Side-chain changes in a minibinder against a Spo0A homolog

The site on this target, a stage 0 sporulation protein A homolog from Moorellaceae, mixes exposed leucines, isoleucines and prolines with acidic and basic side chains. A binder has to cover the nonpolar patches without burying unpaired charges beside them. Nothing here was measured: all structures and outcomes are computed predictions.

Target sequence: MAMRVLIIEDNDLNLELLLAILEQLDLQMELLTATDGRQGWEIFQKEGPDLVFLDMQLPVVDGFILAGRMKQARPQTVIVGITAYAMTGDRERVLASGCDHYLAKPVTPAAVRNCSPRFLGSHKRAIQRPAALINA

Starting binder, 72 residues with three helices: SRSKEDHLELFGMLLVRLGREKKAGKDTKKQKEVLKEFIAMFIEAQKTMPPMTEEEKKEFREDLKVAKIILQ

Structure prediction before any mutation:
């Protein structure tokens, strides 16, 4: 069965970067996306994802409160909190909200591969260089 | 970890994804904005990183050609 992954991120660049990284992993995943916290919560309740990437600095919805709600509703879901602020206090605050793991922006391929046991042993897929995909 | 290598790797991964979306006929306005934002971020980050090697420069130039096609 494919691992179901929900990404809650309102910034287009951050969302596209994370999608690009995840698509390169040699793992069967179903990728679900939400661009705000309300949509994210609705998809979470409907789909019951195995893992959530959560931007902690969402507009309108407090990402720290959302992490707590998700963990209470589905304790087995792994939550990875993503933040622009990599200060020590930010990491502790993210984990205290109920997140299982923490990532700093901008996310990197290595950080994503290492952020959770769910990705251990994953490898990049063999993929053509960008030019080959455009020119073919 | 190697911050420079990570940014170059991210550039390639982003270009592959956006190139696939362009070939699929998806709206390119968002892709162009995303790519411009990434390039601006990359240039700013380069101010604090070691110079690229000759192999890294070659890869970056090839990837820039793809970026220009997407931005058209």
């Amino acid at each position: 069965m494919a691992m179901r992954v929900l990404i809650i991120e309102d910034n287009d660049l951050n969302l596209e970067l994370l999608l690009a990284i995840l698509e390169q992993l040699d793992l069967q995943m179903e990728l679900l996306t939400a661009t705000d916290g309300r949509q994210g919560w609705e998809i979470f309740q409907k789909e019951g994802p195995d893992l959530v990437f959560l931007d902690m600095q969402l507009p309108v919805v407090d990402g720290f409160i959302l992490a707590g709600r998700m963990k209470q509703a589905r304790p087995q879901t792994v939550i990875v909190g993503i933040t622009a602020y990599a200060m020590t206090g930010d990491r502790e605050r993210v984990l205290a909200s109920g997140c299982d793991h923490y990532l700093a922006k901008p996310v990197t391929p290595a950080a994503v591969r290492n952020c959770s046991p769910r990705f251990l042993g994953s490898h990049k897929r063999a993929i053509q260089r960008p030019a080959a995909l455009i020119n073919a | 970890s190697r911050s420079k290598e990570d940014h170059l790797e991210l550039f390639g991964m982003l270009l592959v994804r956006l190139g696939r979306e362009k070939k699929a006929g998806k709206d390119t306005k968002k892709q162009k904005e995303v790519l411009k934002e990434f390039i601006a971020m990359f240039i700013e980050a380069q101010k604090t990183m070691p110079p690229m090697t000759e192999e890294e420069k070659k890869e970056f130039r090839e990837d820039l050609k793809v970026a220009k096609i997407i931005l058209q």

Each round was compared with the working design, the best one up to that point. Changes always refer to the binder.

Round 1 combined E9Y and L18V in helix 1, and the predicted consequence for complex formation was a large loss. Binder E9 had rested on target P109 and paired with target K124, whereas binder L18 had only grazed target E16. The variant could not be placed reliably. Tyrosine cannot form that salt bridge, a possible cause, though L18V may have contributed.

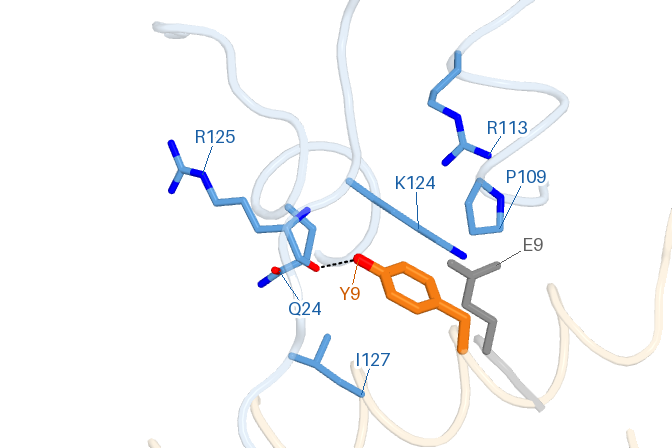
E9Y near target P109, R113 and K124, with the old side chain gray, the new one orange and target residues blue. The close-ups each come from a single predicted structure, whose polar contacts are dashed; the text follows the consensus of the predictions, so the two can differ.

In round 2, the variant with M13D, A45S and V66Q was classed as strongly affinity-lowering in the prediction. No dependable binding geometry emerged. In helix 1, M13 had lain against target I21, Q24, P109 and K124, a partly nonpolar surface probably ill suited to a short, charged aspartate. V66 in helix 3 had touched target P130 and A131, while A45 in helix 2 had no regular partner.

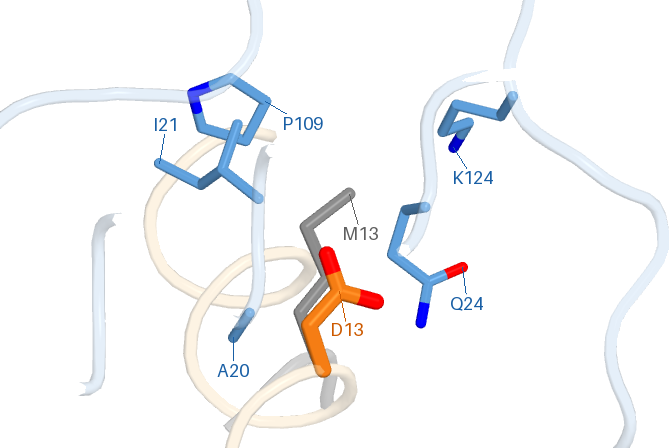
M13D laid onto the earlier design's pose, with target I21, Q24 and P109.

For D6N with E9Q, in round 3, predicted binding was much lower. Binder D6 had sat against target T108 and binder E9 had paired with target K124. The amides kept roughly the same shapes, yet the docking became uncertain, suggesting that one or both negative charges in helix 1 mattered.

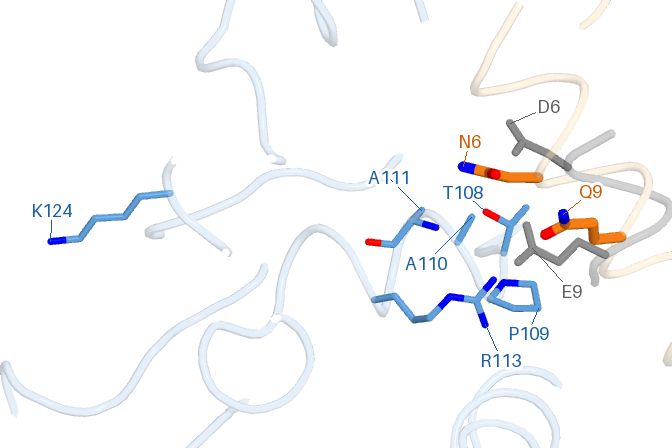
D6N and E9Q near target T108, P109, R113 and K124.

Round 4 tested D6S, V16I and V66E, and modelled binding worsened. Serine still met target T108. In helix 1, I16 gave up valine's contacts with target P130 and L133 and only brushed Q24, while E66 left target P130 and A131. The binder shifted, and its E9 switched from target K124 to R113. Losing nonpolar contact around P130 may have been the cost.

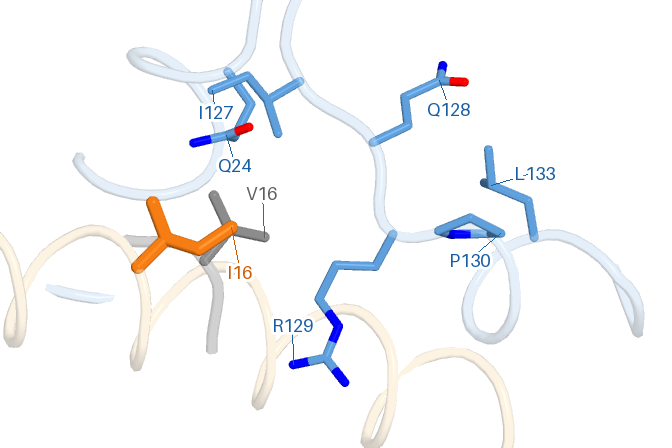
V16I with target Q24, P130 and L133.

The binder with D6E, L14M and L15R, all in helix 1, was predicted to underperform the working design in round 5. E6 stayed on target T108, but M14 kept only target L17 of leucine's two partners, E16 and L17. R15 lost target P130. The binder moved, bringing its E21 near the like-charged target E23, which may have added repulsion.

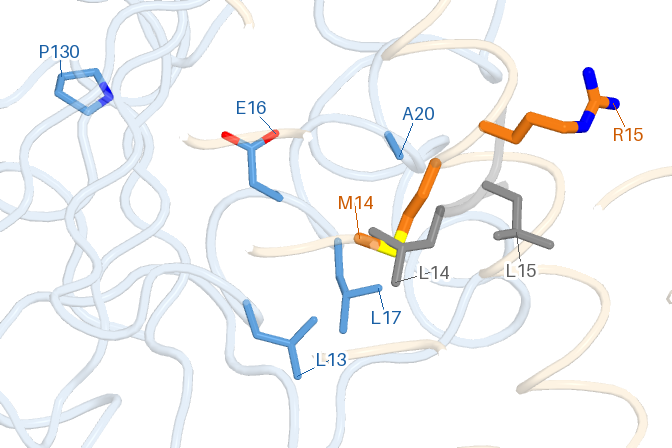
L14M and L15R with target E16, L17 and P130.

Round 6 paired R2T with K23E, and the computed effect on complex formation was a gain. Binder R2, in the N-terminal loop, had lacked a stable contact, and threonine lightly touched target P106 and T108. In helix 1, K23 had hydrogen-bonded to the backbone of target L133, which glutamate merely skimmed. Binder V66 replaced V16 against L133, and binder E21 no longer sat close to target E16. Relief of that repulsion may have helped. Both changes entered the working design.

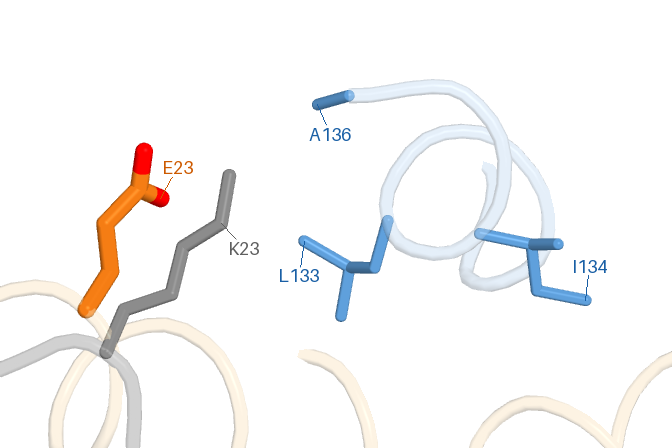
K23E beside target L133, I134 and A136.

The round 7 variant, E9L with L10A in helix 1, was predicted to be affinity-lowering. L9 touched target P109 and I127 but could not pair with K124. Binder L10 had spanned target L17, I21 and P109, and alanine reached only P109. New hydrogen bonds from binder D6 to target T108 and the A110 backbone apparently did not repay the missing charge pair and nonpolar bulk.

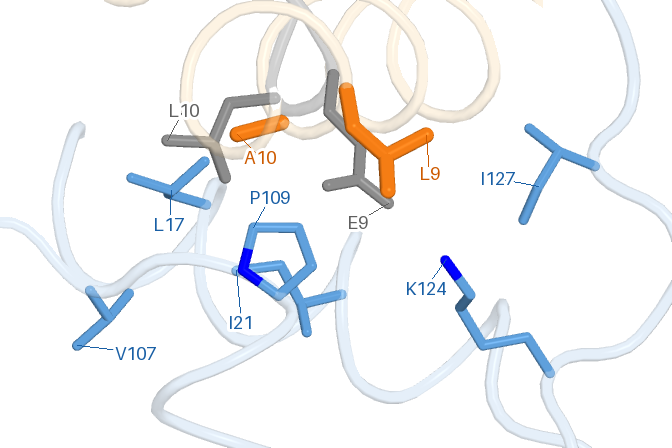
E9L and L10A with target L17, I21, P109 and K124.

For E9Q, V34D and F38W, in round 8, expected binding was far lower. In helix 2, V34 had contacted target D12, L13 and E16, and F38 had covered target L13 and L17. No reliable complex was found. Aspartate would face two acids, tryptophan might crowd the leucines, and glutamine would forfeit the salt bridge to target K124, so any of the three could have been responsible.

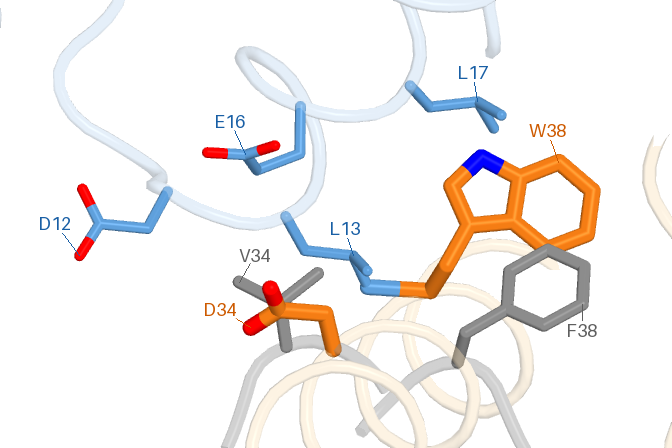
V34D and F38W with target D12, L13, E16 and L17.

Round 9 brought D6N, E23I and E59L, and predicted binding worsened sharply. N6 remained on target T108, I23 lost a faint contact with target L133, and L59 in helix 3 gave up a salt bridge to target R129. Binder V66 also left L133. Removing three acids may have weakened attraction to the site's basic residues, although the contacts did not fully explain so large a drop.

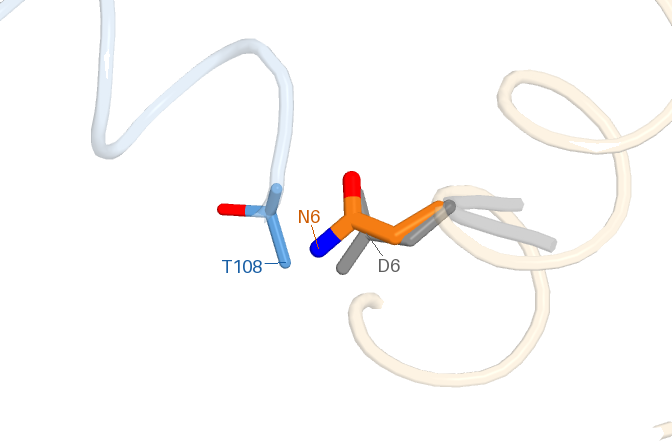
D6N beside target T108.

In round 10, the binder with T2R, L15V and V16T was predicted to outbind the working design. The restored R2 now lay on target P106 and hydrogen-bonded to the backbone of V107. V15 withdrew from light contacts with target P130 and L133. T16 exchanged P130 for glancing contacts with target Q24, I127, Q128 and R129, a largely polar setting that may suit a small hydroxyl side chain. Binder E9 also gained a salt bridge to target R113. No change was isolated, and all three were carried forward.

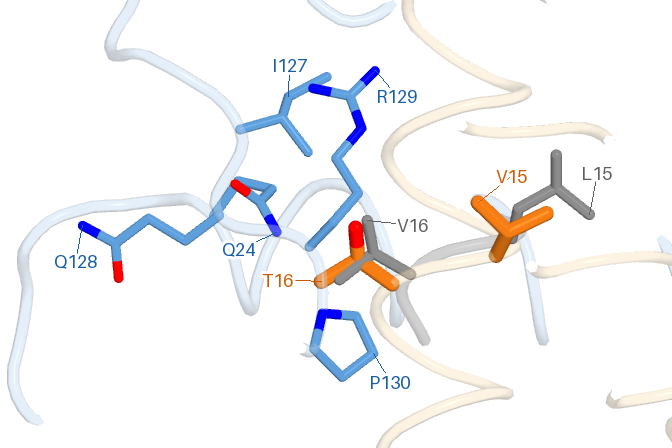
L15V and V16T with target Q24, Q128, R129 and P130.

Round 11 introduced K65E and V66I in helix 3, with no appreciable difference in predicted complex formation. Position 65 stayed clear of the target with either charge. Valine had just reached target L133, whereas the longer isoleucine lay against R129 and I134. The added contact brought no evident benefit, and neither change was kept.

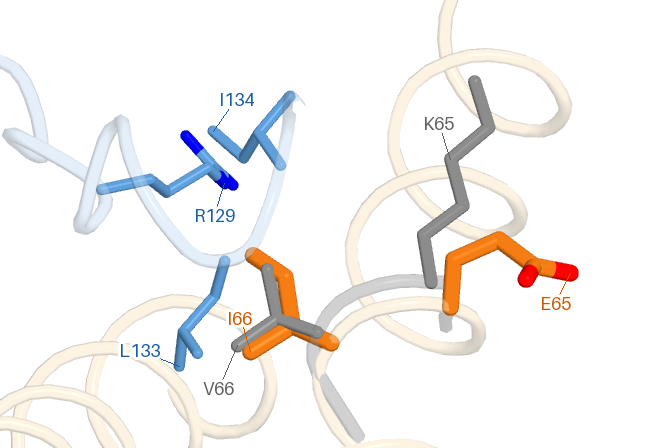
K65E and V66I with target R129, L133 and I134.

The round 12 variant, L14F with F38Y, was computed to be strongly affinity-lowering. F14 added target L13 to leucine's contacts with E16 and L17, and Y38 stayed on target L13 and L17. Elsewhere, binder R2 lost target P106 and V107, binder M13 lost target A20, and binder E21 again approached target E16. Extra bulk over the leucines probably disturbed the wider fit.

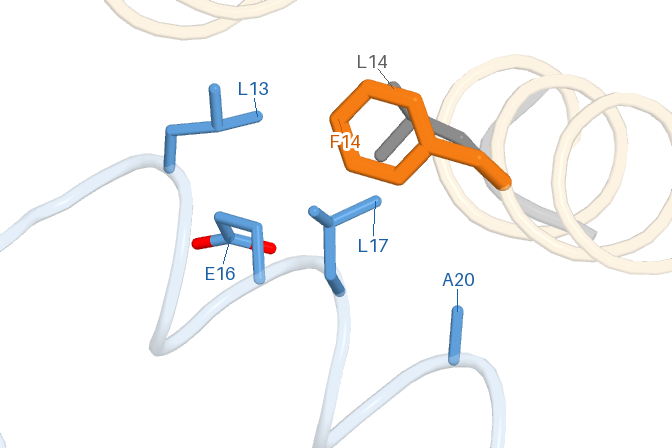
L14F with target L13, E16, L17 and A20.

For R20K, L64M and V66I, in round 13, predicted binding was about steady. K20 in helix 1 skimmed target Q128 and P130 as arginine had, and position 64 in helix 3 remained off the interface. I66 extended valine's slight contact with target L133 to R129 and I134. Binder E59 paired with target R129 while binder E9 lost R113, perhaps an even trade. The working design was retained.

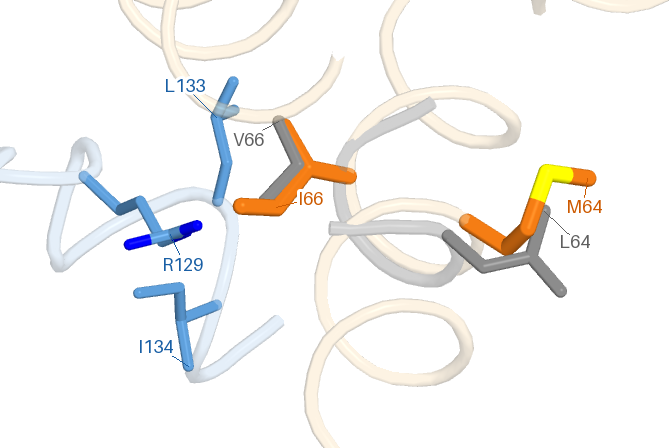
L64M and V66I with target R129, L133 and I134.

Round 14 tried T16Y, R17T and D63Y, and modelled binding worsened greatly. In helix 1, R17 had formed salt bridges with target E16 and E23 while lying along L19 and A20, a reach that threonine lacks. D63 in helix 3 had paired with target R129, and tyrosine put a large ring where T16 had fitted loosely. With no trustworthy arrangement of the complex, these effects could not be separated.

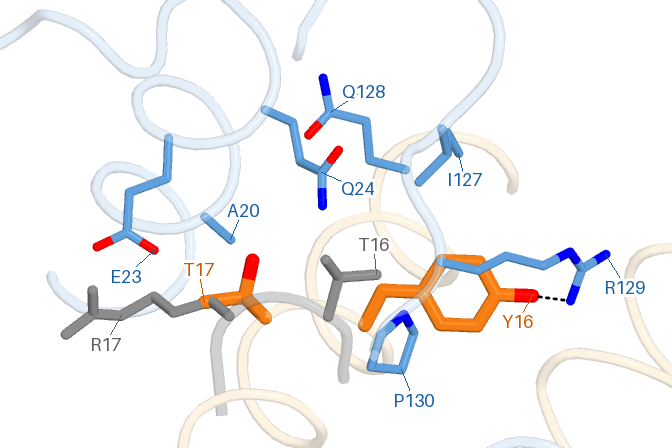
T16Y and R17T with target A20, E23, Q24 and Q128.

In round 15, the binder with R17L, F38Y and V66A was predicted to fall far below the working design. It too lacked a credible docking. Leucine could offer nonpolar contact to target L19 and A20 but no charge for E16 and E23. Y38 brought a hydroxyl toward target L13 and L17, and A66 shortened a side chain that had scarcely reached target L133. Loss of the arginine's salt bridges was a plausible cause, though not an isolated one.

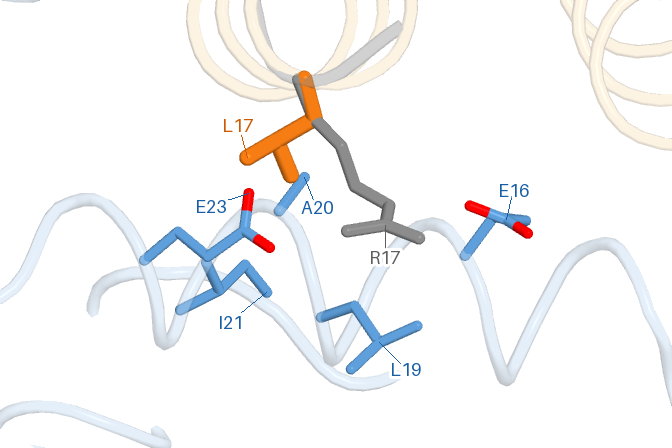
R17L laid onto the earlier design's pose, with target E16, L19, A20 and E23.

Round 16 combined E23M, K58A and V66I, and predicted complex formation was essentially unchanged. M23 settled on target A132 and L133, which glutamate had only brushed, and I66 moved from target L133 to R129, P130 and I134. Position 58 in helix 3 made no lasting contact. Binder E59 paired with target R129, but binder L10 lost target L17 and binder K30 lost target D12, possibly cancelling the gains. These changes were not adopted.

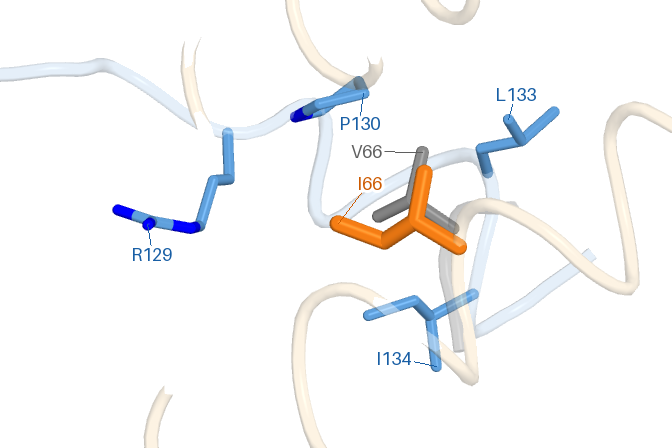
V66I with target R129, P130, L133 and I134.

The best design overall came from round 10 and differed from the start by L15V, V16T and K23E. It was predicted to bind far better, with a confidently modelled interface.

Final sequence: SRSKEDHLELFGMLVTRLGREKEAGKDTKKQKEVLKEFIAMFIEAQKTMPPMTEEEKKEFREDLKVAKIILQ

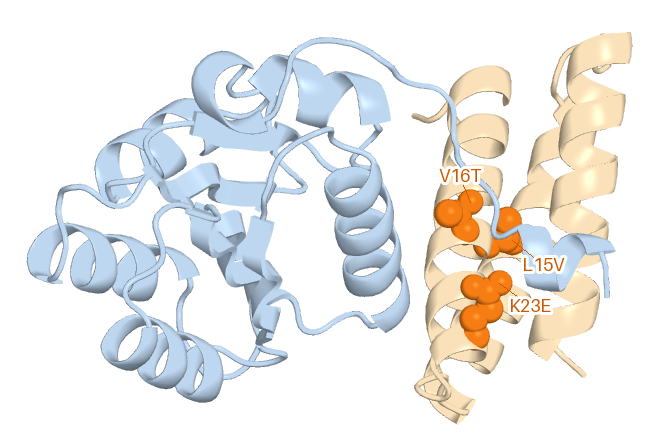
The final complex, with the target pale blue, the binder pale orange and side chains that differ from the start as orange spheres.

Because changes always came in groups, the preferences at single positions are inferences. The predictions favored a nonpolar center, with binder L10, M13 and L14 covering target L17, A20, I21 and P109, and binder V34 and F38 covering target L13 and L17. Around it they favored matched charges: binder R17 with target E16 and E23, binder E9 with target R113 or K124, and binder D63 with target R129. At one edge, binder D6 met target T108 and binder R2 bonded to the target V107 backbone. Small side chains suited binder positions 15 and 16, while position 23 accepted glutamate or methionine and position 66 valine or isoleucine.

The predictions argued against neutralizing binder D6, E9 or R17, shrinking L10, placing acids at 13 or 34, and enlarging 14 or 38. Extra packing against target residues 129 to 134 brought no predicted advantage by itself.